Scientist: The target is a Mycobacterium iron ABC transporter substrate-binding protein.

Target sequence: MFAADRMRSLIEAVDQKFAAVAQRHPRWRGKKALLLQGRLWQGNVVATLAGWRTDFLNDMGLVIADSIKPFAVDQRGVIPRDHIKAVLDAADVLIWMTESPEDEKALLADPEIAASQATAQRRHIFTSKEQAGAIAFSSVLSYPVVAEQLPPQISQILGA

Starting binder: MKSEEQVERQIRNAKFYEIFLKFLERLEKEGLSDEALSAALRIYDVAIDKMSPEEFEEYLKKL

All structures and outcomes here are computed predictions, untested by experiment.

Round one is Lys15Val, in the binder's first helix, where the lysine has no lasting target contact. Should it be considered a predicted gain-of-binding variant?

Colleague: No, predicted binding is neutral, so the starting design remains the template for further mutations. Valine makes no lasting contact either, and binder Asn13 settling against target Ser138 brings no clear benefit.

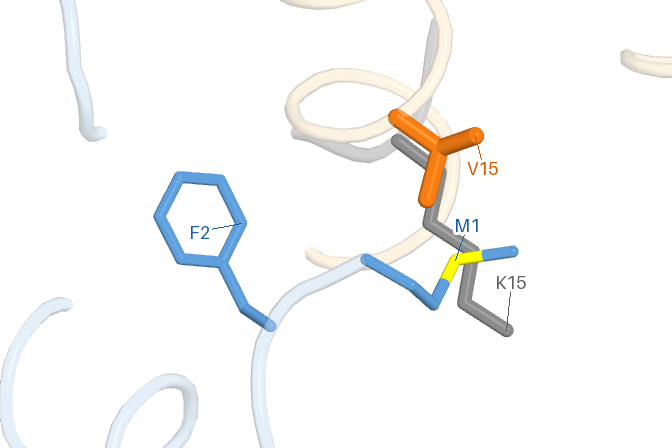
Lys15Val near target Met1 and Phe2, with the old side chain gray, the new one orange and target residues blue. Dashes in these pictures mark polar contacts in a single prediction; the discussion ignores those that don't recur across predictions.

Scientist: Binder Ile48, in the second helix, rests against target Trp52. How does Ile48Met affect the computed favourability of binding?

Colleague: It goes up, and Met48 enters the template. It still lies against Trp52, while target Phe137 loses its contact with binder Leu41 and its backbone hydrogen bond with binder Tyr44. Flexible, unbranched methionine may fit the tryptophan better, though the contacts alone don't explain the gain.

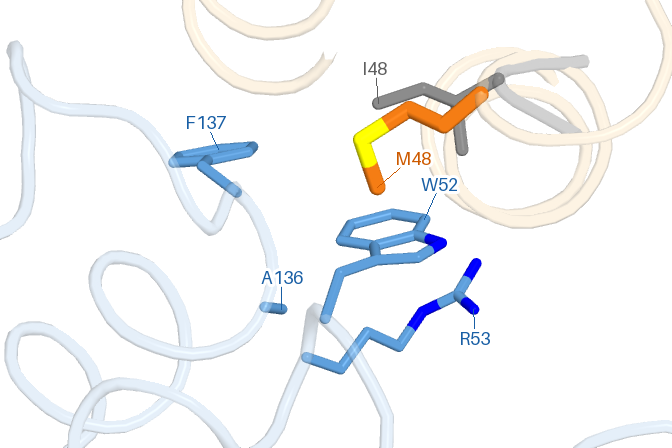
Ile48Met with target Trp52, Arg53, Ala136 and Phe137.

Scientist: Binder Arg9, in the first helix, also leans on Trp52. Would Arg9Met be a predicted gain or loss?

Colleague: A loss, so arginine stays. Methionine still meets Trp52, binder Asn13 reaches target Ser139, and the two lost Phe137 interactions return. Arginine's positive charge, which can attract an aromatic ring, may matter more than these additions.

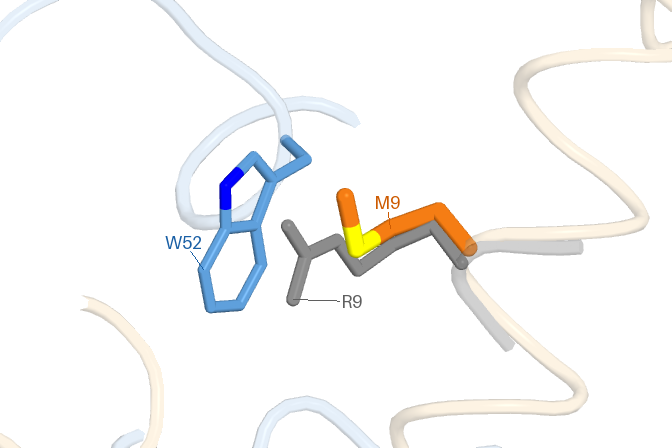
Arg9Met beside target Trp52.

Scientist: Binder Ala14, in the first helix, touches target Met7. How does Ala14Tyr alter recognition in the model?

Colleague: Recognition worsens, and the mutation is dropped. Tyrosine touches Met7 and adds target Leu141, but binder Tyr17 leaves target Ser142. A large, rigid ring may be awkward to accommodate here.

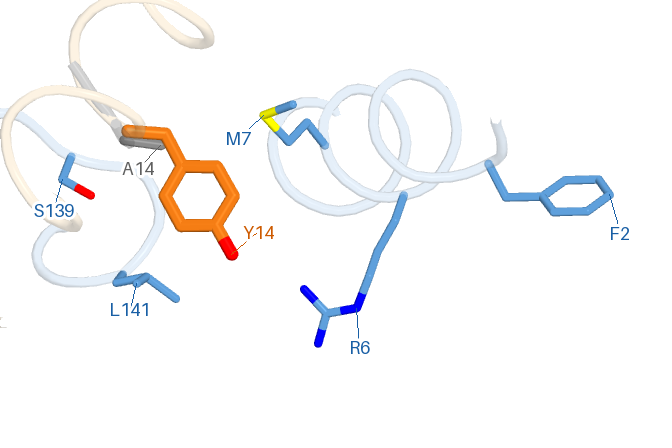
Ala14Tyr among target Phe2, Arg6, Met7, Ser139 and Leu141.

Scientist: Should Ala14Gln, replacing that same alanine against Met7, count as a predicted gain?

Colleague: No, predicted binding is about level, and alanine stays. Glutamine reaches target Phe2, Met7 and Leu141, and binder Asp49 meets target Gln75. However, binder Gln10 loses its hold on target Val140, and Tyr17 again leaves Ser142. Flexibility may let glutamine fit where tyrosine struggles.

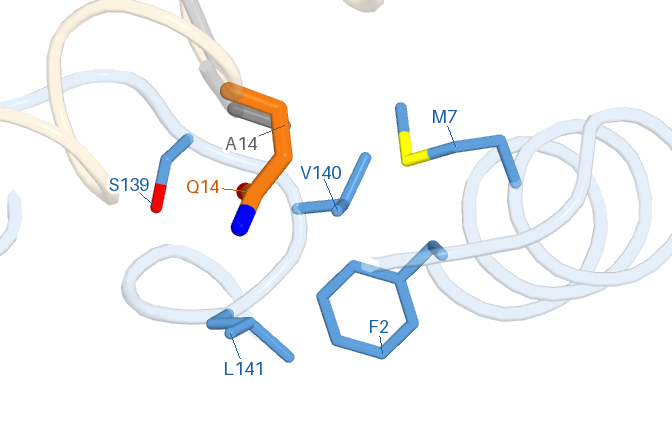
Ala14Gln among target Phe2, Met7, Ser139, Val140 and Leu141.

Scientist: Binder Gln6, early in the first helix, only grazes target Asp55. What does Gln6Pro do to the computed favourability of binding?

Colleague: It goes down, so we keep glutamine. Proline has no stable target contact. Binder Val7 and Gln10 move onto target Met7, and binder Ala14 comes off it. Proline lacks a backbone amide hydrogen and may distort the helix.

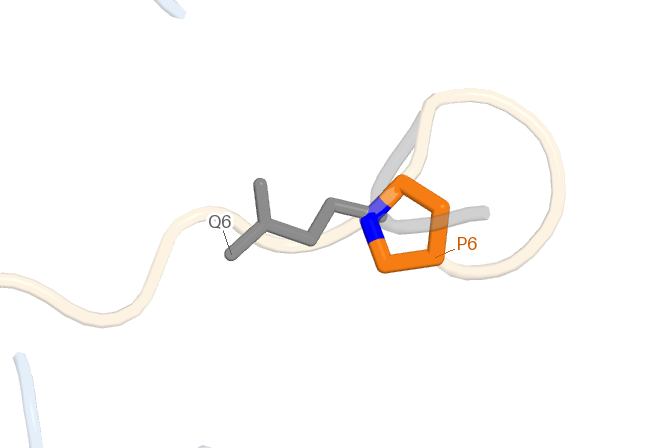
Gln6Pro, with the old binder laid onto the new pose and no target residue close enough to draw.

Scientist: Next door, binder Val7 lies against target Arg8. Would Val7Met be a gain or a loss in the model?

Colleague: Neither one, and the template is unchanged. The methionine keeps Arg8 and extends to target Ile11, which binder Lys2 also reaches. Binder Gln10 loses its packing against target Val140, so the changes may cancel.

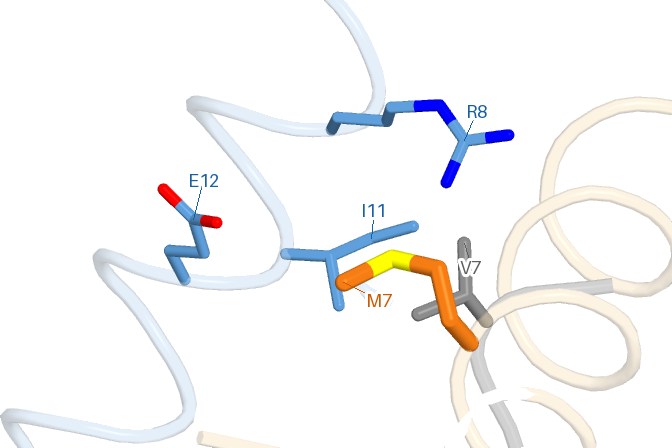
Val7Met with target Arg8, Ile11 and Glu12.

Scientist: The binder's own Ile11, in the first helix, touches target Met7. How does Ile11Trp alter predicted recognition?

Colleague: It worsens, so isoleucine stays. Tryptophan keeps Met7 and adds target Ala4. Its double ring may be too large or the wrong shape for this hydrophobic patch.

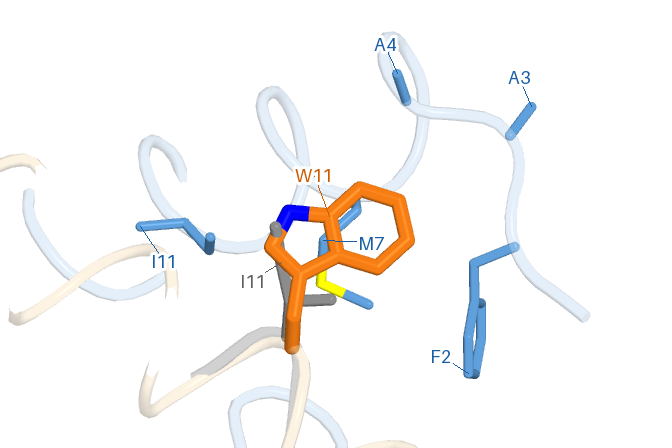
Ile11Trp among target Phe2, Ala3, Ala4, Met7 and Ile11.

Scientist: Round nine combines Val7Ile and Arg42Ser. The valine touches target Arg8, while Arg42, in the binder's second helix, has no persistent target contact. Is this a predicted gain-of-binding variant?

Colleague: Yes, it gains binding in the model, and both mutations join the template. Ile7 keeps Arg8, Ser42 remains out of contact, and binder Met48 now also reaches target Phe137. Better hydrophobic packing or less positive charge could help, but neither mutation can be credited alone.

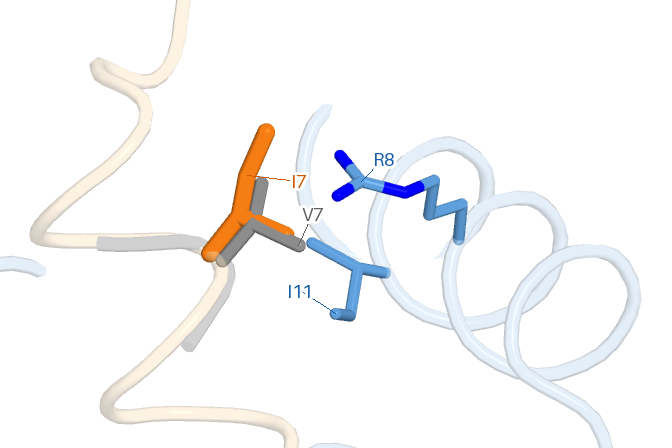
Val7Ile with target Arg8 and Ile11.

Scientist: On this template, with binder Arg9 still against target Trp52, how does Arg9Met affect computed favourability?

Colleague: It falls sharply, and arginine is retained. Methionine touches Trp52, but binder Lys2 loses a salt bridge to target Asp15, and binder Met48 leaves target Phe137. Simple hydrophobic contact again seems a poor substitute for arginine.

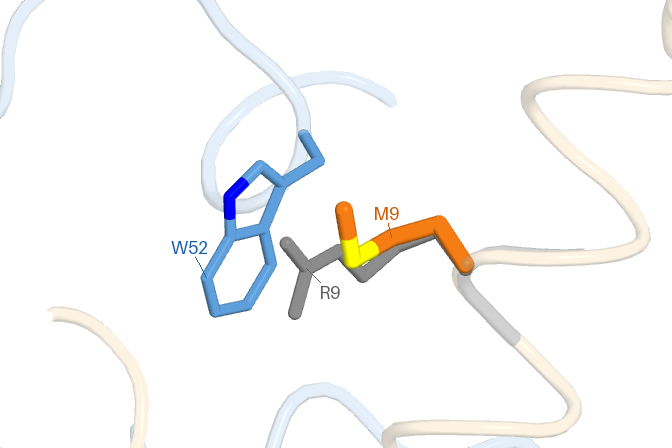
Arg9Met next to target Trp52.

Scientist: Binder Glu18, in the first helix, sits against target Met1 and Phe2. Would Glu18Arg be a predicted gain or loss?

Colleague: Neither, so glutamate stays. Arginine touches target Leu141 instead. Neither side chain forms a salt bridge with the target, which may be why reversing the charge matters little.

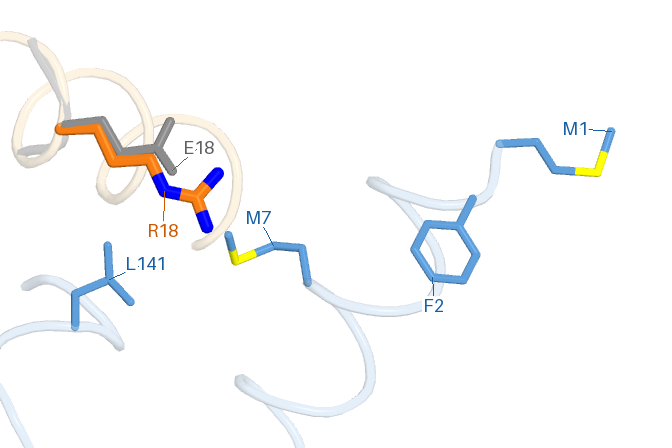
Glu18Arg with target Met1, Phe2, Met7 and Leu141.

Scientist: Back at binder Arg9 and its partner Trp52, how does Arg9Tyr alter modelled recognition?

Colleague: Recognition becomes far worse, and the mutation is discarded. The binder can't be placed reliably, so there are no new contacts to interpret. Both methionine and tyrosine remove the positive charge, which suggests that it matters here.

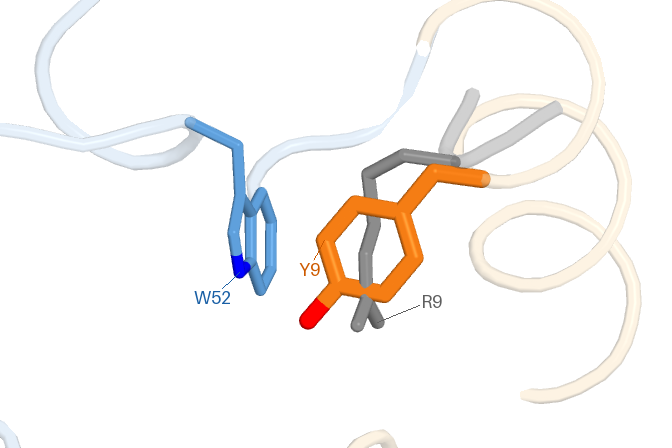
Arg9Tyr near target Trp52.

Scientist: Now take Lys2Asp with Glu18Asn. Lys2, in the binder's opening loop, forms salt bridges with target Asp15 and Asp59, and Glu18 touches target Met1 and Phe2. Should the pair count as a predicted gain?

Colleague: No, it loses a great deal of predicted binding, and neither is kept. Asp2 has no lasting contact, and Asn18 just brushes target Leu141. The binder shifts, breaking the salt bridge from its Glu4 to target Arg8. Placing an acid near the target's aspartates is a plausible cause, though Asn18 may contribute.

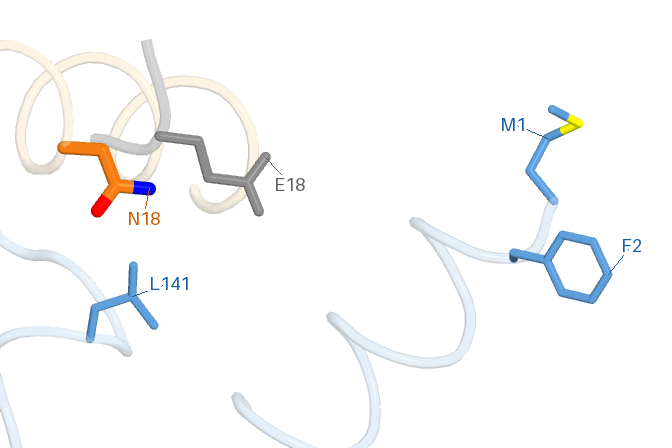
Glu18Asn with target Met1, Phe2 and Leu141.

Scientist: Binder Lys15 now lightly brushes target Met1. How does Lys15Arg affect the computed favourability of binding?

Colleague: It is essentially unaffected, and lysine stays. Arginine finds no regular partner, although binder Ala14 picks up target Leu141. With valine also neutral, this position looks peripheral.

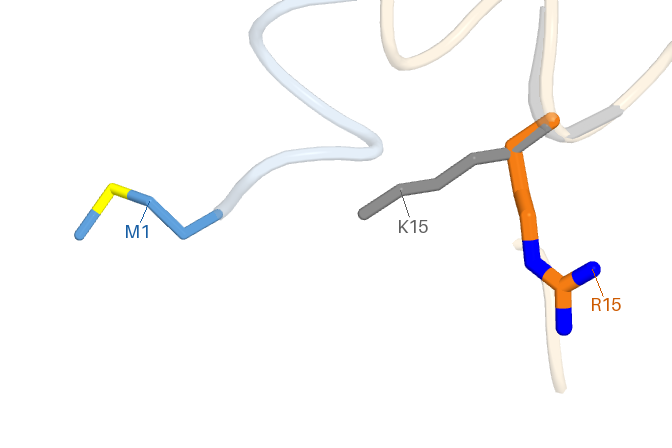
Lys15Arg near target Met1.

Scientist: Next come Glu4Thr and Asp45Ser together. Glu4, in the binder's first helix, pairs with target Arg8. Asp45, in the second, forms salt bridges with target Arg53 and Arg76, and its backbone hydrogen-bonds to Arg53. Is that a predicted gain or loss?

Colleague: A loss, so both acids stay. Thr4 makes no lasting contact, and binder Ile7 leaves Arg8. Ser45 keeps the backbone bond and adds a hydrogen bond to Arg53, but the salt bridges are gone. Lost charge pairing probably explains it, though we can't divide the cost between the sites.

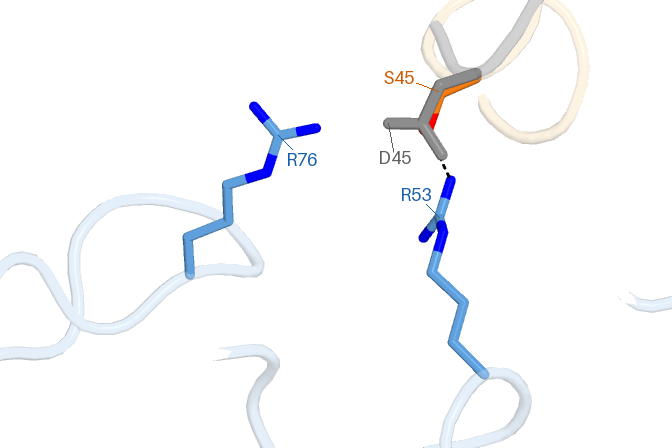
Asp45Ser with target Arg53 and Arg76.

Scientist: Binder Tyr44, in the second helix, lies against target Phe137. How does Tyr44Gly alter predicted recognition?

Colleague: Recognition improves, and Gly44 joins the template. Glycine hardly reaches Phe137, but the first helix's contacts rearrange. Binder positions 7 and 11 gain target Ile11, and binder Gln10 trades packing against target Val140 for Tyr143. Binder Ala14 leaves target Met7, and binder Tyr17 leaves target Ser139. Glycine usually destabilises helices, so removing the ring may relieve crowding enough to outweigh that cost.

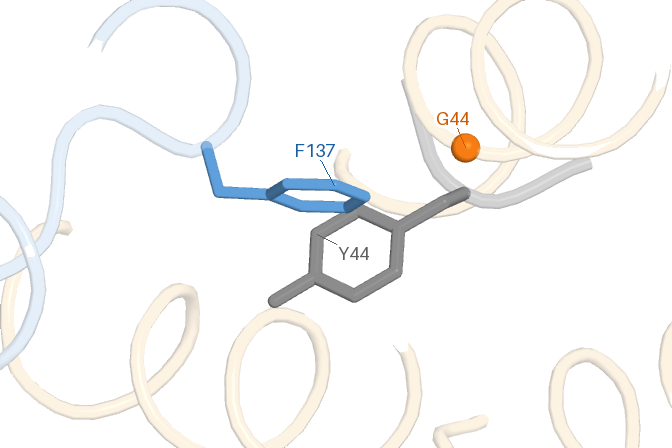
Tyr44Gly beside target Phe137.

Scientist: Binder Ile11 now touches target Met7 and Ile11. Should Ile11Phe be considered a predicted gain-of-binding variant?

Colleague: Yes, it gains predicted binding and is carried forward. Phenylalanine keeps both partners and adds target Phe2, Leu10 and Val140. Binder Gln10 gains a backbone-to-backbone hydrogen bond with Val140, while binder Gln6 loses its bond to target Asp55 and binder Asn13 its packing against target Ser138. A single ring seems to fill this hydrophobic patch better than tryptophan, although that mutation was on an earlier template.

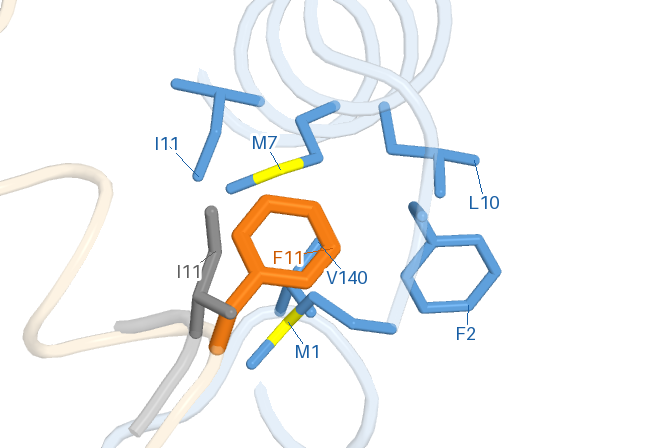
Ile11Phe among target Met1, Phe2, Met7, Leu10, Ile11 and Val140.

Scientist: Consider Leu37Glu with Asp45Glu, both in the binder's second helix. Leu37 touches target Glu99 and Lys129, and Asp45 still pairs with target Arg53 and Arg76. What happens to computed favourability?

Colleague: It drops steeply, and neither is adopted. Glu37 forms a salt bridge with Lys129 but leaves Glu99. Glu45 keeps the backbone bond to Arg53 yet loses its salt bridges, and binder Gln10 loses its backbone pairing with target Val140. Glutamate may be too long at 45, or repelled by Glu99 at 37, and this round can't separate the two.

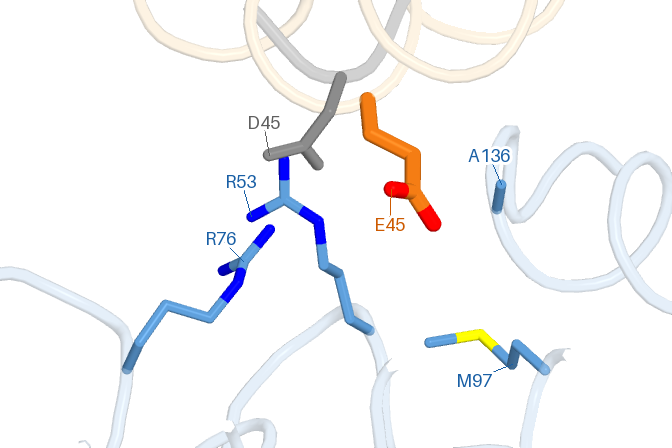
Asp45Glu with target Arg53, Arg76, Met97 and Ala136.

Scientist: Binder Tyr17, in the first helix, nestles among target Gly133, Ala134, Phe137, Leu141 and Ser142. Would Tyr17Phe be a predicted gain or loss?

Colleague: A large loss, so tyrosine stays. Phenylalanine touches the same residues, so the contacts don't explain it. The missing hydroxyl is the only chemical difference and may supply a polar interaction that isn't evident here.

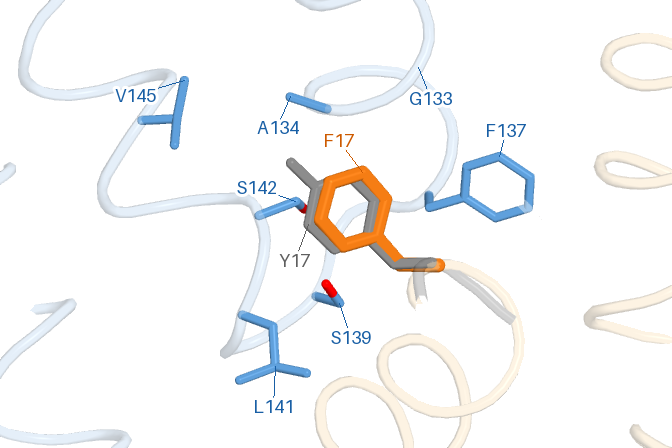
Tyr17Phe among target Gly133, Ala134, Phe137, Ser139, Leu141, Ser142 and Val145.

Scientist: Which design comes out best overall?

Colleague: The template carrying Val7Ile, Ile11Phe, Arg42Ser, Tyr44Gly and Ile48Met. It is predicted to bind far better than the starting design, with a confidently modelled interface.

Final binder: MKSEEQIERQFRNAKFYEIFLKFLERLEKEGLSDEALSAALSIGDVAMDKMSPEEFEEYLKKL

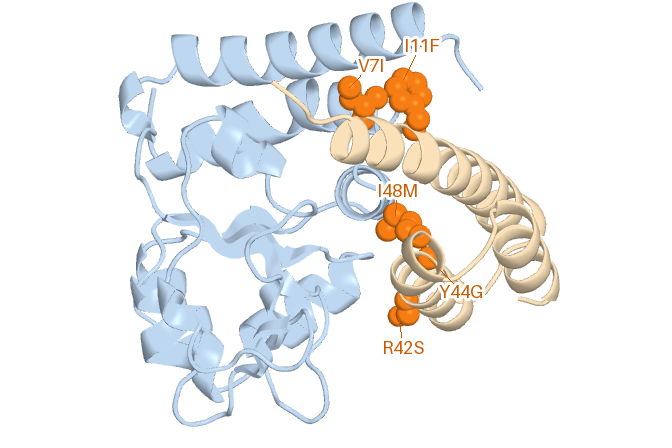
The final complex, with the target pale blue, the binder pale orange and side chains that differ from the start as orange spheres.

Scientist: What does this target want from a binder?

Colleague: The predictions favour hydrophobic packing bordered by matched charges. On the first helix, that means phenylalanine at 11 against the target's Phe2, Met7, Leu10, Ile11 and Val140 patch, with Gln10 hydrogen-bonding to the Val140 backbone. It also means tyrosine, hydroxyl included, at 17 beside target Phe137, and arginine at 9 against target Trp52. On the second helix, they favour methionine at 48 against Trp52 and Phe137, and glycine over tyrosine at 44.

The evidence elsewhere comes from paired mutations and is less certain. It supports Ile7 with Ser42, and keeping Lys2 by target Asp15 and Asp59, Glu4 by target Arg8, and Asp45 by target Arg53 and Arg76.

Binder position 15 tolerates variety, and 18 accepts arginine. The predictions disfavour proline at 6, methionine or tyrosine at 9, tryptophan at 11, tyrosine at 14, phenylalanine at 17, and glutamates together at 37 and 45.